# An antibody Fv against the Rieske subunit of cytochrome b-c1

The target was the mitochondrial Rieske subunit of the cytochrome b-c1 complex, from an arthropod.

Target sequence: PQLSSKDSPADRKGVSAVATYVAGVTAMYGLKAHLAHYVKYMSASKDVLAIATTEVNLSDIPEGKVSVIKWRGKPVFVYHRSQVTINQEKVINISQLRDPETDEARVQKPEWLVVIGVCTHLGCVPIPNSGIVPGGFYCPCHGSHYDASGRIRKGPAPTNLEIPTYRFVDDETILIG

Starting heavy and light chains, each numbered sequentially: VH: QVQLVQSGAEVKKPGSSVKVSCKASGYTLSGLWIHWVRQAPGQGLEWIGYIIPKYQETEYNQKFKDKATITADESTNTAYMELSSLRSEDTAVYYCARLTNRRAYWGQGTLVTVSS VL: DIQMTQSPSTLSASVGDRVTITCSASSSVLLVHWYQQKPGKAPKLLIYTTSNLASGVPARFSGSGSGTEFTLTISSLQPDDFATYYCHQSLNLPQTFGQGTKVEVK

Predicted complex (target, then binder):
């Protein structure tokens, strides 16, 4: 006979089932409480991160111009692209790009390009409206050229200019951060 | 100067529908965010949703997703909001507005009265 | 949804009084706007992005706050200021307004 099932196996299984259930419920409540604590903690962190968010007024940026906004110690380029520029970048064959991305994947609205103005080679600040691509960016430190979608086209930089987290909140405002 | 001019007051029976218009003058609606806000008699302001006519992009307050349909016609520079299955609690003034973080332009409001 | 709760709901005041209206958000918001509304009229923007005066708004109006607590202050109430005031949060969908604060003649 098995040592763990003497006299009344059903009674022993019943007690064991209750204990297992109680332990399981206790563990679930403990996990739920722990997760709720993390959610509350993350909410407080969101309050702190909201201080690092920057509003940019788009109505102050004429067509064809790039506004440079300081955000988290870095320059951010907000570029009001002309329709000519939008069309030129839209038709680029991405299979030939070093870092392939469509223009559509890099913008939320075609007329607005938002990129971190830090060269992806060694971190110099590119010059807007300069380089081999009309409406593009040129980094003078080592000769990287970016197109008007911020995509690397020539020189030592390995990747496209970074797109920061941002969103449109109305027809003349974006939030960066 | 942007002006938003709304259609006139409506009196409707329960179960019917109504379509409120909001015509822009002085500027093109195309790239603007046109909001709809309601105010029941003696009550506060409730946001219904918006449309961006250029992209035909809409957002709705879930409270109104089965009540309101927001559309726009760029050729006539006019936004619309249709309210369906009207009930007495839908009685309110309905505003269209261009709302941004720096300015606000409101239509004059359209009173929709639903009575049996 | 972020609930915006104004205090007080009704305020009786006299010309010359300093009036303070508060707006409490159910969770943190980056900014609020303040509107003034008179009977039969559309709302009028007073304060945008928490503390900036809208065009044509007198300097006696001011706004402040952050996080969940925001305040509209009228430094010296004028006859034109008897109206209902609403706070508005626009950056989280659905956009929401406070229930309103009616400032009326004492």
């Amino acid at each position: 006979p098995q040592l763990s099932s003497k006299d009344s196996p059903a009674d022993r299984k019943g007690v064991s089932a209750v204990a297992t259930y109680v332990a399981g419920v206790t563990a679930m409540y403990g996990l739920k409480a722990h997760l709720a604590h993390y959610v509350k903690y993350m909410s407080a962190s969101k309050d702190v991160l909201a201080i690092a968010t920057t509003e940019v007024n788009l109505s102050d940026i004429p067509e064809g111009k790039v506004s440079v906004i300081k955000w988290r110690g870095k320059p951010v380029f907000v570029y009001h692209r002309s329709q000519v520029t939008i069309n030129q970048e839209k038709v680029i064959n991405i299979s030939q790009l070093r870092d392939p991305e469509t223009d559509e994947a890099r913008v939320q609205k075609p007329e607005w390009l938002v990129v971190i103005g830090v060269c992806t080679h060694l971190g110099c600040v590119p010059i807007p409206n300069s380089g081999i691509v009309p409406g593009g960016f040129y980094c003078p430190c080592h000769g990287s050229h970016y197109d008007a979608s911020g995509r690397i086209r020539k020189g030592p930089a390995p990747t496209n200019l970074e797109i920061p987290t941002y969103r449109f909140v109305d027809d003349e405002t974006i939030l960066i951060g | 100067q942007v002006q938003l001019v709304q259609s006139g007051a409506e009196v409707k029976k329960p179960g019917s529908s109504v379509k409120v218009s909001c015509k822009a003058s002085g500027y093109t609606l195309s790239g603007l965010w046109i909001h709809w806000v309601r105010q029941a008699p003696g009550q506060g302001l409730e946001w219904i949703g918006y449309i961006i006519p250029k992209y035909q992009e809409t957002e709705y307050n879930q409270k109104f997703k089965d009540k309101a349909t927001i559309t726009a016609d760029e050729s006539t520079n006019t936004a619309y909001m249709e309210l369906s299955s009207l009930r007495s609690e839908d009685t309110a003034v309905y505003y269209c507005a261009r709302l941004t973080n720096r300015r606000a332009y409101w239509g004059q409001g359209t009173l929709v009265t639903v009575s049996s | 949804d972020i609930q915006m709760t104004q205090s007080p709901s009704t305020l009786s005041a006299s010309v010359g009084d300093r009036v303070t209206i508060t707006c409490s958000a159910s969770s943190s918001v980056l900014l609020v706007h303040w509107y003034q509304q008179k009977p039969g009229k559309a709302p009028k923007l007073l304060i945008y992005t928490t503390s900036n005066l809208a065009s044509g708004v007198p300097a006696r109006f001011s706004g402040s706050g952050s996080g969940t607590e925001f305040t509209l202050t009228i430094s010296s109430l004028q006859p034109d200021d008897f109206a209902t005031y609403y706070c508005h949060q626009s950056l989280n969908l659905p956009q929401t307004f406070g229930q309103g604060t009616k400032v009326e003649v004492k």

Nothing here was measured in the laboratory: all structures and binding effects were predicted by computation.

## Heavy CDR3 and CDR1

In round 1, heavy T100Y likely made the antibody a far looser binder than the starting design. Heavy Thr100, in CDR3, had packed against target Asp170 and Glu172 and formed a hydrogen bond to Glu172. With tyrosine there, the complex could not be modelled reliably. Tyrosine also has a hydroxyl, but carries it at the far end of a large ring, so it may have been too bulky for the space and unable to make the same short-range bond.

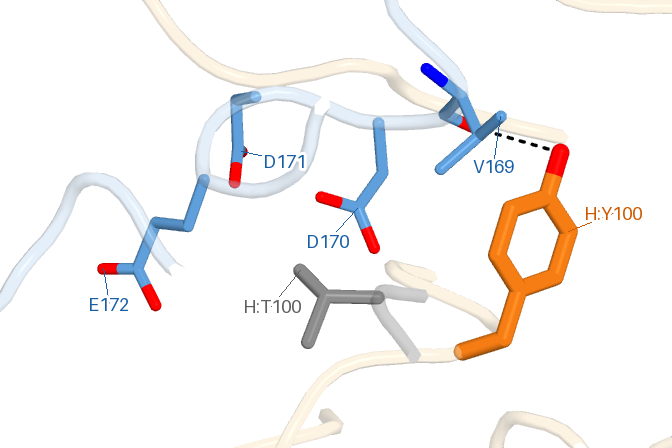
Heavy T100Y beside target Val169, Asp170, Asp171 and Glu172, with the old side chain in gray, the new one in orange and the target's residues in blue. In every panel, a dashed line is a polar contact in that particular model; the text goes by what most predictions agree on, which may be fewer bonds.

Round 2 modelled heavy R102G, which appeared to impair binding severely. Heavy Arg102, also in CDR3, had rested against target Asn57 and formed a salt bridge with Asp60. The glycine variant settled into no dependable binding position. Glycine removes the whole side chain and frees the backbone, so lost packing, lost charge and a floppier loop could all have contributed.

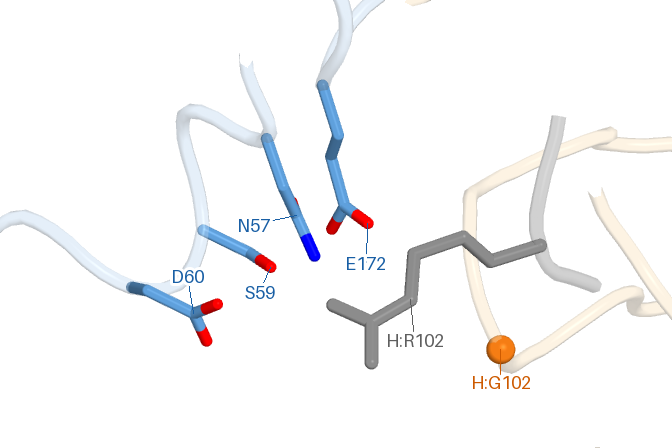
Heavy R102G near target Asn57, Ser59, Asp60 and Glu172.

With heavy W33F, in round 3, the antibody was predicted to grip the target much worse. Heavy Trp33, in CDR1, had lain along four consecutive target residues, Phe168, Val169, Asp170 and Asp171, where a strand runs into a loop. It also had a backbone hydrogen bond to Asp171. The variant's placement was too uncertain to read contacts from, but a single ring probably could not cover the surface that tryptophan's two fused rings did.

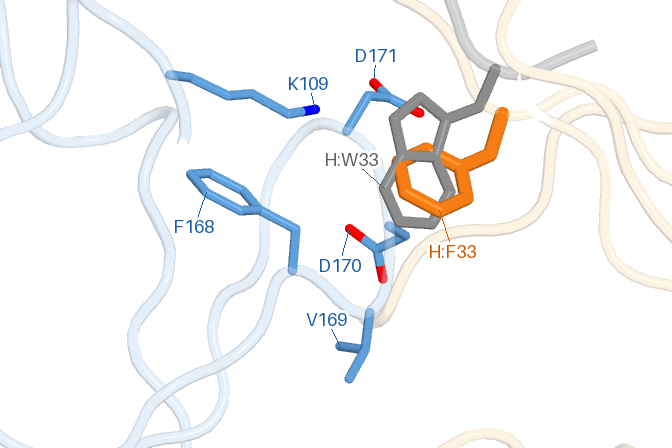
Heavy W33F with target Lys109 and Phe168 through Asp171.

In round 4, heavy T100S likely loosened binding by a wide margin. Serine kept what threonine had, packing against target Asp170 and Glu172 and hydrogen bonding to Glu172, so the contacts did not explain the loss. The missing methyl group may have filled a small space or held the hydroxyl in position. Together with round 1, this suggested a site with little tolerance for either a larger or a smaller residue.

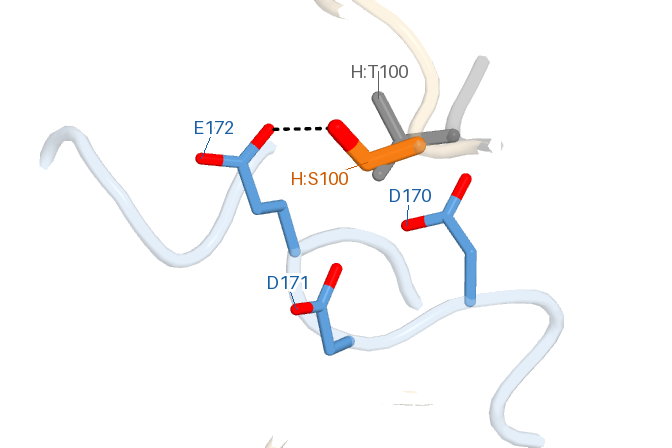
Heavy T100S beside target Asp170, Asp171 and Glu172.

The change modelled in round 5 was heavy R103K, and it appeared to weaken binding greatly. Heavy Arg103, in CDR3, had formed a salt bridge with target Glu172, whereas the lysine variant gave no trustworthy model of the complex. Since both residues are positive, charge alone seemed insufficient. Arginine reaches farther, and its flat guanidinium group can engage both oxygens of a carboxylate. The starting design remained the best design so far.

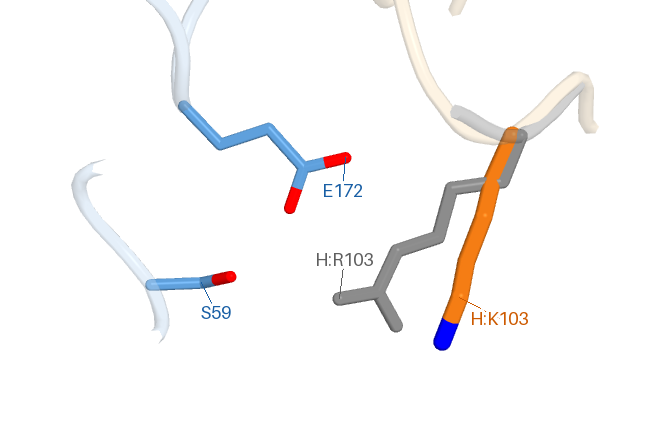
Heavy R103K, with the variant laid onto the earlier design's pose, near target Ser59 and Glu172.

## The Lys109 loop and the target's strands

With heavy I52D, in round 6, the antibody was predicted to grip the target better. Heavy Ile52, in CDR2, had only grazed target Lys109, and aspartate formed a salt bridge with it. A hydrocarbon side chain offers nothing to a lysine's charged tip, so the gain plausibly came from giving that charge a second partner alongside heavy Glu57. The change was carried forward.

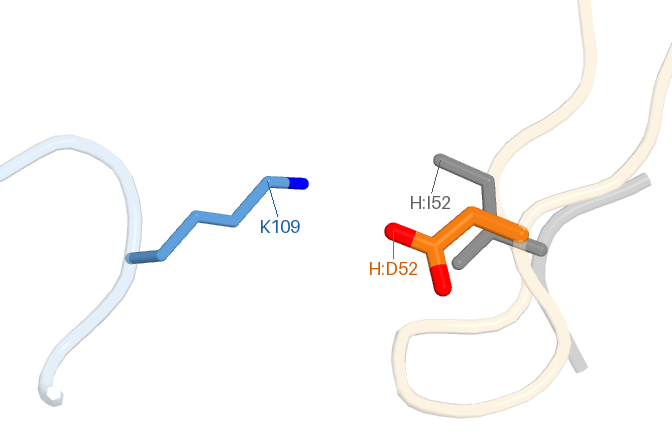
Heavy I52D beside target Lys109.

In round 7, heavy N101L likely made a tighter binder than the best design so far. Heavy Asn101, in CDR3, had hydrogen bonded to target Glu55, packed against Thr173 and made a backbone hydrogen bond to Asp170. Leucine kept the backbone bond and packed against Glu55, Val169 and Thr173, all on target strands. The hydrogen bond to Glu55 disappeared, as did the salt bridge from heavy Arg102 to target Asp60.

Burying nonpolar surface against Val169 and its neighbours apparently outweighed both losses, perhaps because exposed polar bonds must compete with water. The result also showed that the Asp60 salt bridge was dispensable in this setting. Heavy Leu101 was kept along with Asp52.

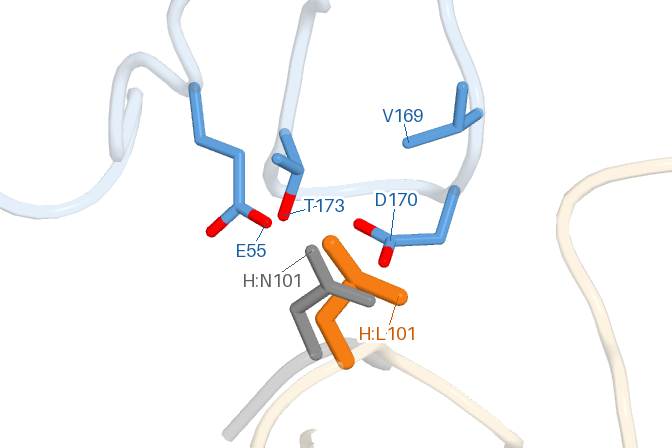
Heavy N101L among target Glu55, Val169, Asp170 and Thr173.

Round 8 modelled heavy W33F again, now on the design carrying I52D/N101L, and it appeared to impair binding. This time the contacts could be read. Phenylalanine still packed against target Asp170 and Asp171 and kept the backbone hydrogen bond to Asp171, but it lost tryptophan's contacts with Phe168 and Val169. That supported the idea that the larger ring system was needed to reach along the strand, and heavy Trp33 stayed.

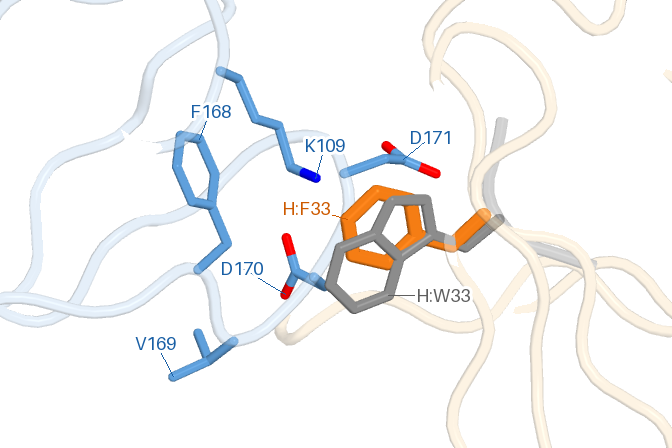
Heavy W33F on the I52D/N101L design, with target Lys109 and Phe168 through Asp171.

With heavy Y55H, in round 9, the modelled antibody held the target more firmly. Heavy Tyr55, in CDR2, had packed against target Lys109 and Pro110 and hydrogen bonded to Glu111. Histidine kept the Lys109 packing and the bond to Glu111 but no longer touched Pro110. No contact was gained, so the reason was unclear, although a compact polar ring may have fitted more comfortably against this charged loop. The best design so far now carried heavy I52D/Y55H/N101L.

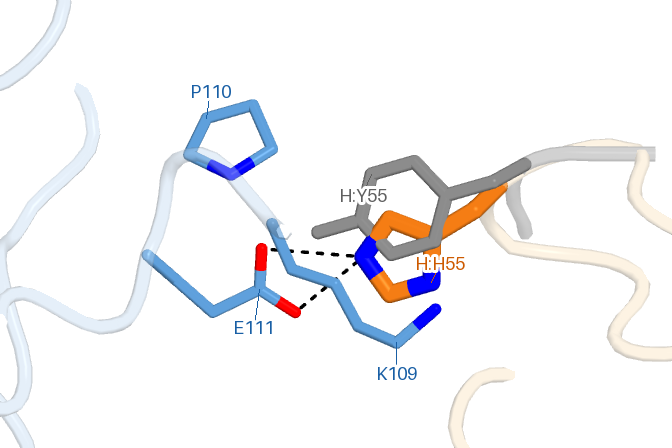
Heavy Y55H against target Lys109, Pro110 and Glu111.

## Around target Asp171 and Glu172

In round 10, heavy W33L likely made the antibody a much looser binder than the best design so far. Like phenylalanine, leucine retained the packing on target Asp170 and Asp171 and the backbone bond to Asp171, while losing Phe168 and Val169. In addition, heavy Glu57 lost its salt bridge with target Lys109. Being hydrophobic was evidently not enough, and the broad tryptophan ring may also have helped to hold the neighbouring CDR2 contacts in place.

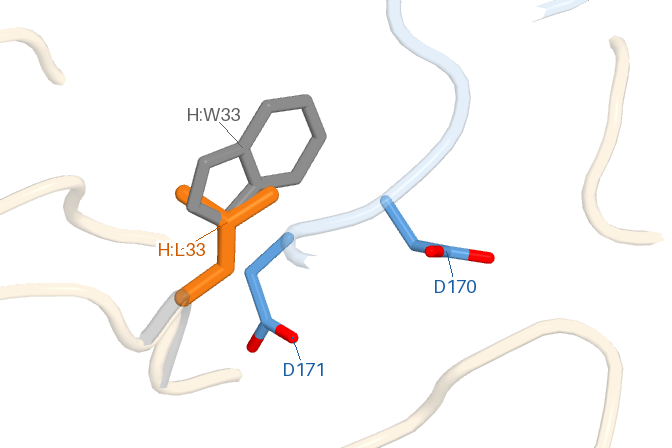
Heavy W33L, with the old binder laid onto the new pose, beside target Asp170 and Asp171.

Round 11 modelled heavy W33R, which appeared to reduce binding. Arginine was long enough to reach target Phe168 and Val169, but it hydrogen bonded to their backbone where tryptophan had packed against them. It kept the packing on Asp170 and the backbone bond to Asp171, and it brought a positive charge close to target Lys109. The new bonds probably could not make up for that repulsion and the lost ring surface. Every substitute tried at heavy position 33 lacked tryptophan's breadth, and each fared worse.

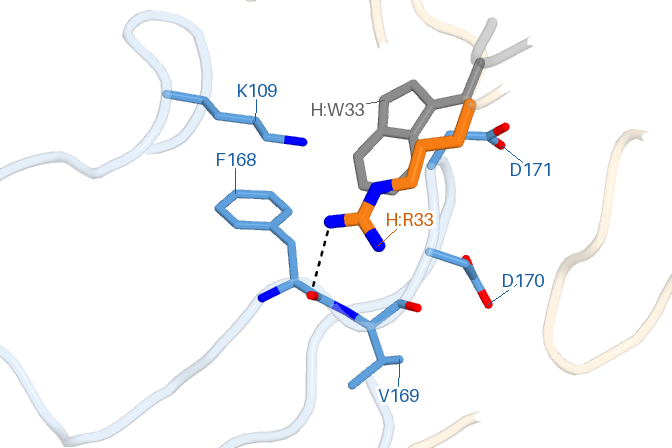
Heavy W33R with target Lys109, Phe168, Val169, Asp170 and Asp171.

With heavy L32W, in round 12, the predicted grip on the target was weaker. Heavy Leu32, in CDR1, had made only glancing contact with target Asp171, and tryptophan did no more. The contacts gave no explanation for the decline. The added bulk gained no useful interface and might have disturbed the loop that presents heavy Trp33.

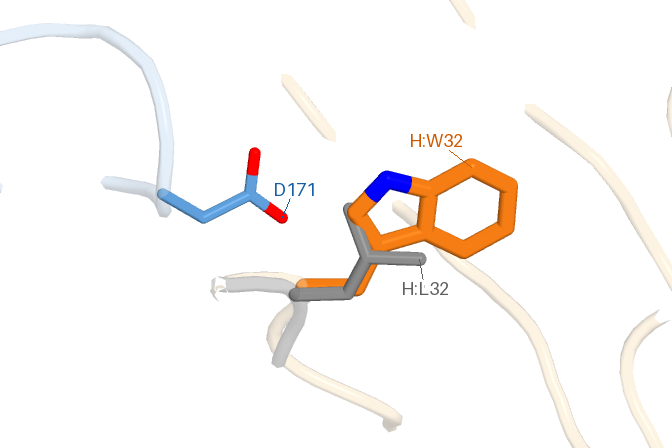
Heavy L32W near target Asp171.

In round 13, heavy R103P likely loosened binding. Arginine's salt bridge with target Glu172 was lost, and proline made no lasting contact with the target. Proline has neither the charge nor the reach for that pairing, and its ring may also have altered the shape of CDR3. Read alongside the lysine result, this pointed to a preference for arginine itself.

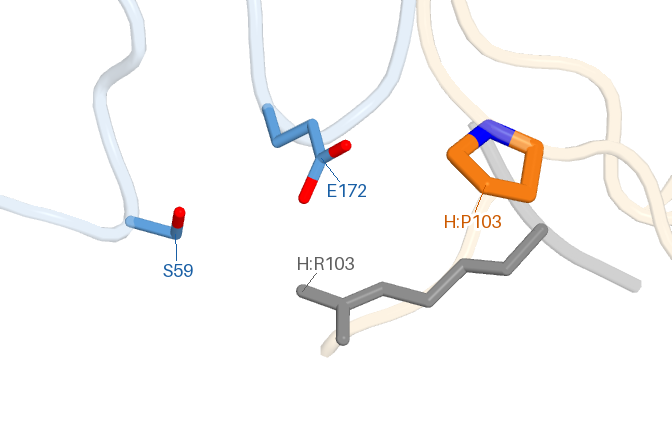
Heavy R103P near target Ser59 and Glu172.

## Heavy CDR2

The change modelled in round 14 was heavy D52E, and it appeared to impair binding. Glutamate formed a salt bridge with target Lys109 just as aspartate had, so the contacts alone did not separate them. Glutamate's extra methylene may have strained the geometry or added flexibility that had to be given up on binding. Heavy Asp52 was retained.

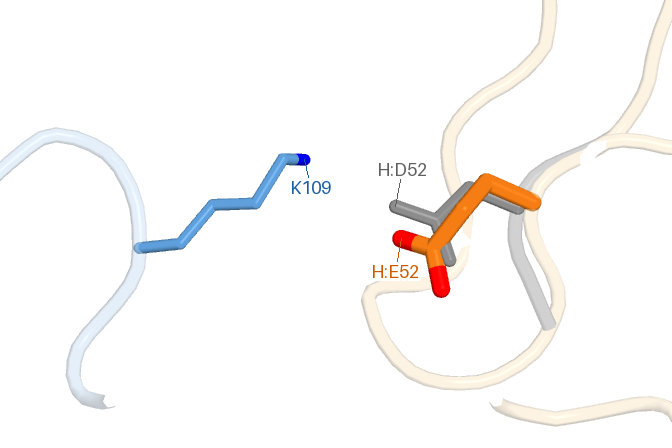
Heavy D52E beside target Lys109.

With heavy H55K, in round 15, the antibody was expected to grip the target worse. Heavy His55 had packed against target Lys109 and hydrogen bonded to Glu111. Lysine did not pair with Glu111 and only brushed Gln108 and Lys109, while heavy Glu57 lost its salt bridge to Lys109. A flexible, positive side chain next to the target's own lysine probably unsettled this cluster, whereas both tyrosine and histidine had offered a ring to pack against it.

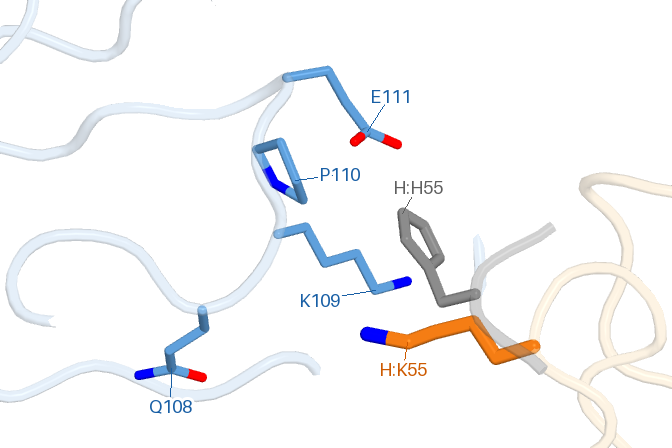
Heavy H55K near target Gln108, Lys109, Pro110 and Glu111.

## The whole interface

The best design overall was the one from round 9, carrying heavy I52D/Y55H/N101L with the light chain unchanged. It was predicted to bind far better than the starting design, and its interface was modelled with confidence.

Its sequences were: VH: QVQLVQSGAEVKKPGSSVKVSCKASGYTLSGLWIHWVRQAPGQGLEWIGYIDPKHQETEYNQKFKDKATITADESTNTAYMELSSLRSEDTAVYYCARLTLRRAYWGQGTLVTVSS VL: DIQMTQSPSTLSASVGDRVTITCSASSSVLLVHWYQQKPGKAPKLLIYTTSNLASGVPARFSGSGSGTEFTLTISSLQPDDFATYYCHQSLNLPQTFGQGTKVEVK

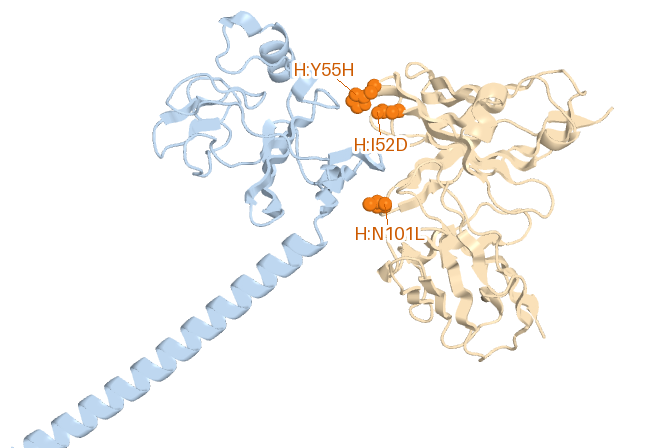
The whole final complex, with the target in pale blue, the binder in pale orange and the side chains that differ from the start as orange spheres.

The predictions favored an interface centred on the target stretch from Arg167 to Thr173. Heavy position 33 called for tryptophan to span Phe168 through Asp171, and heavy position 101 did better with nonpolar leucine against Glu55, Val169 and Thr173. Light Leu91, which was never varied, packed on target Val169 and Leu175 and made a backbone hydrogen bond to Arg167.

At the target's acidic turn, the models favored threonine at heavy 100 and arginine at heavy 103, both engaging Glu172. Heavy Arg98, also untested, formed salt bridges with Asp171 and Glu172. Heavy Arg102, lying against target Asn57, was preferred to glycine.

At target Lys109, the predictions favored a short acid at heavy 52, working beside heavy Glu57, and a compact hydrogen-bonding ring at heavy 55. Heavy His55 and the untested heavy Lys54 both engaged target Glu111.

The predictions argued against shrinking heavy Trp33, adding bulk at heavy 32 or 100, putting glycine at heavy 102 or proline at heavy 103, and placing positive charge near target Lys109. Even the conservative heavy changes T100S, R103K and D52E were predicted to weaken binding, so this target appeared to select for side-chain length and shape as well as charge and polarity.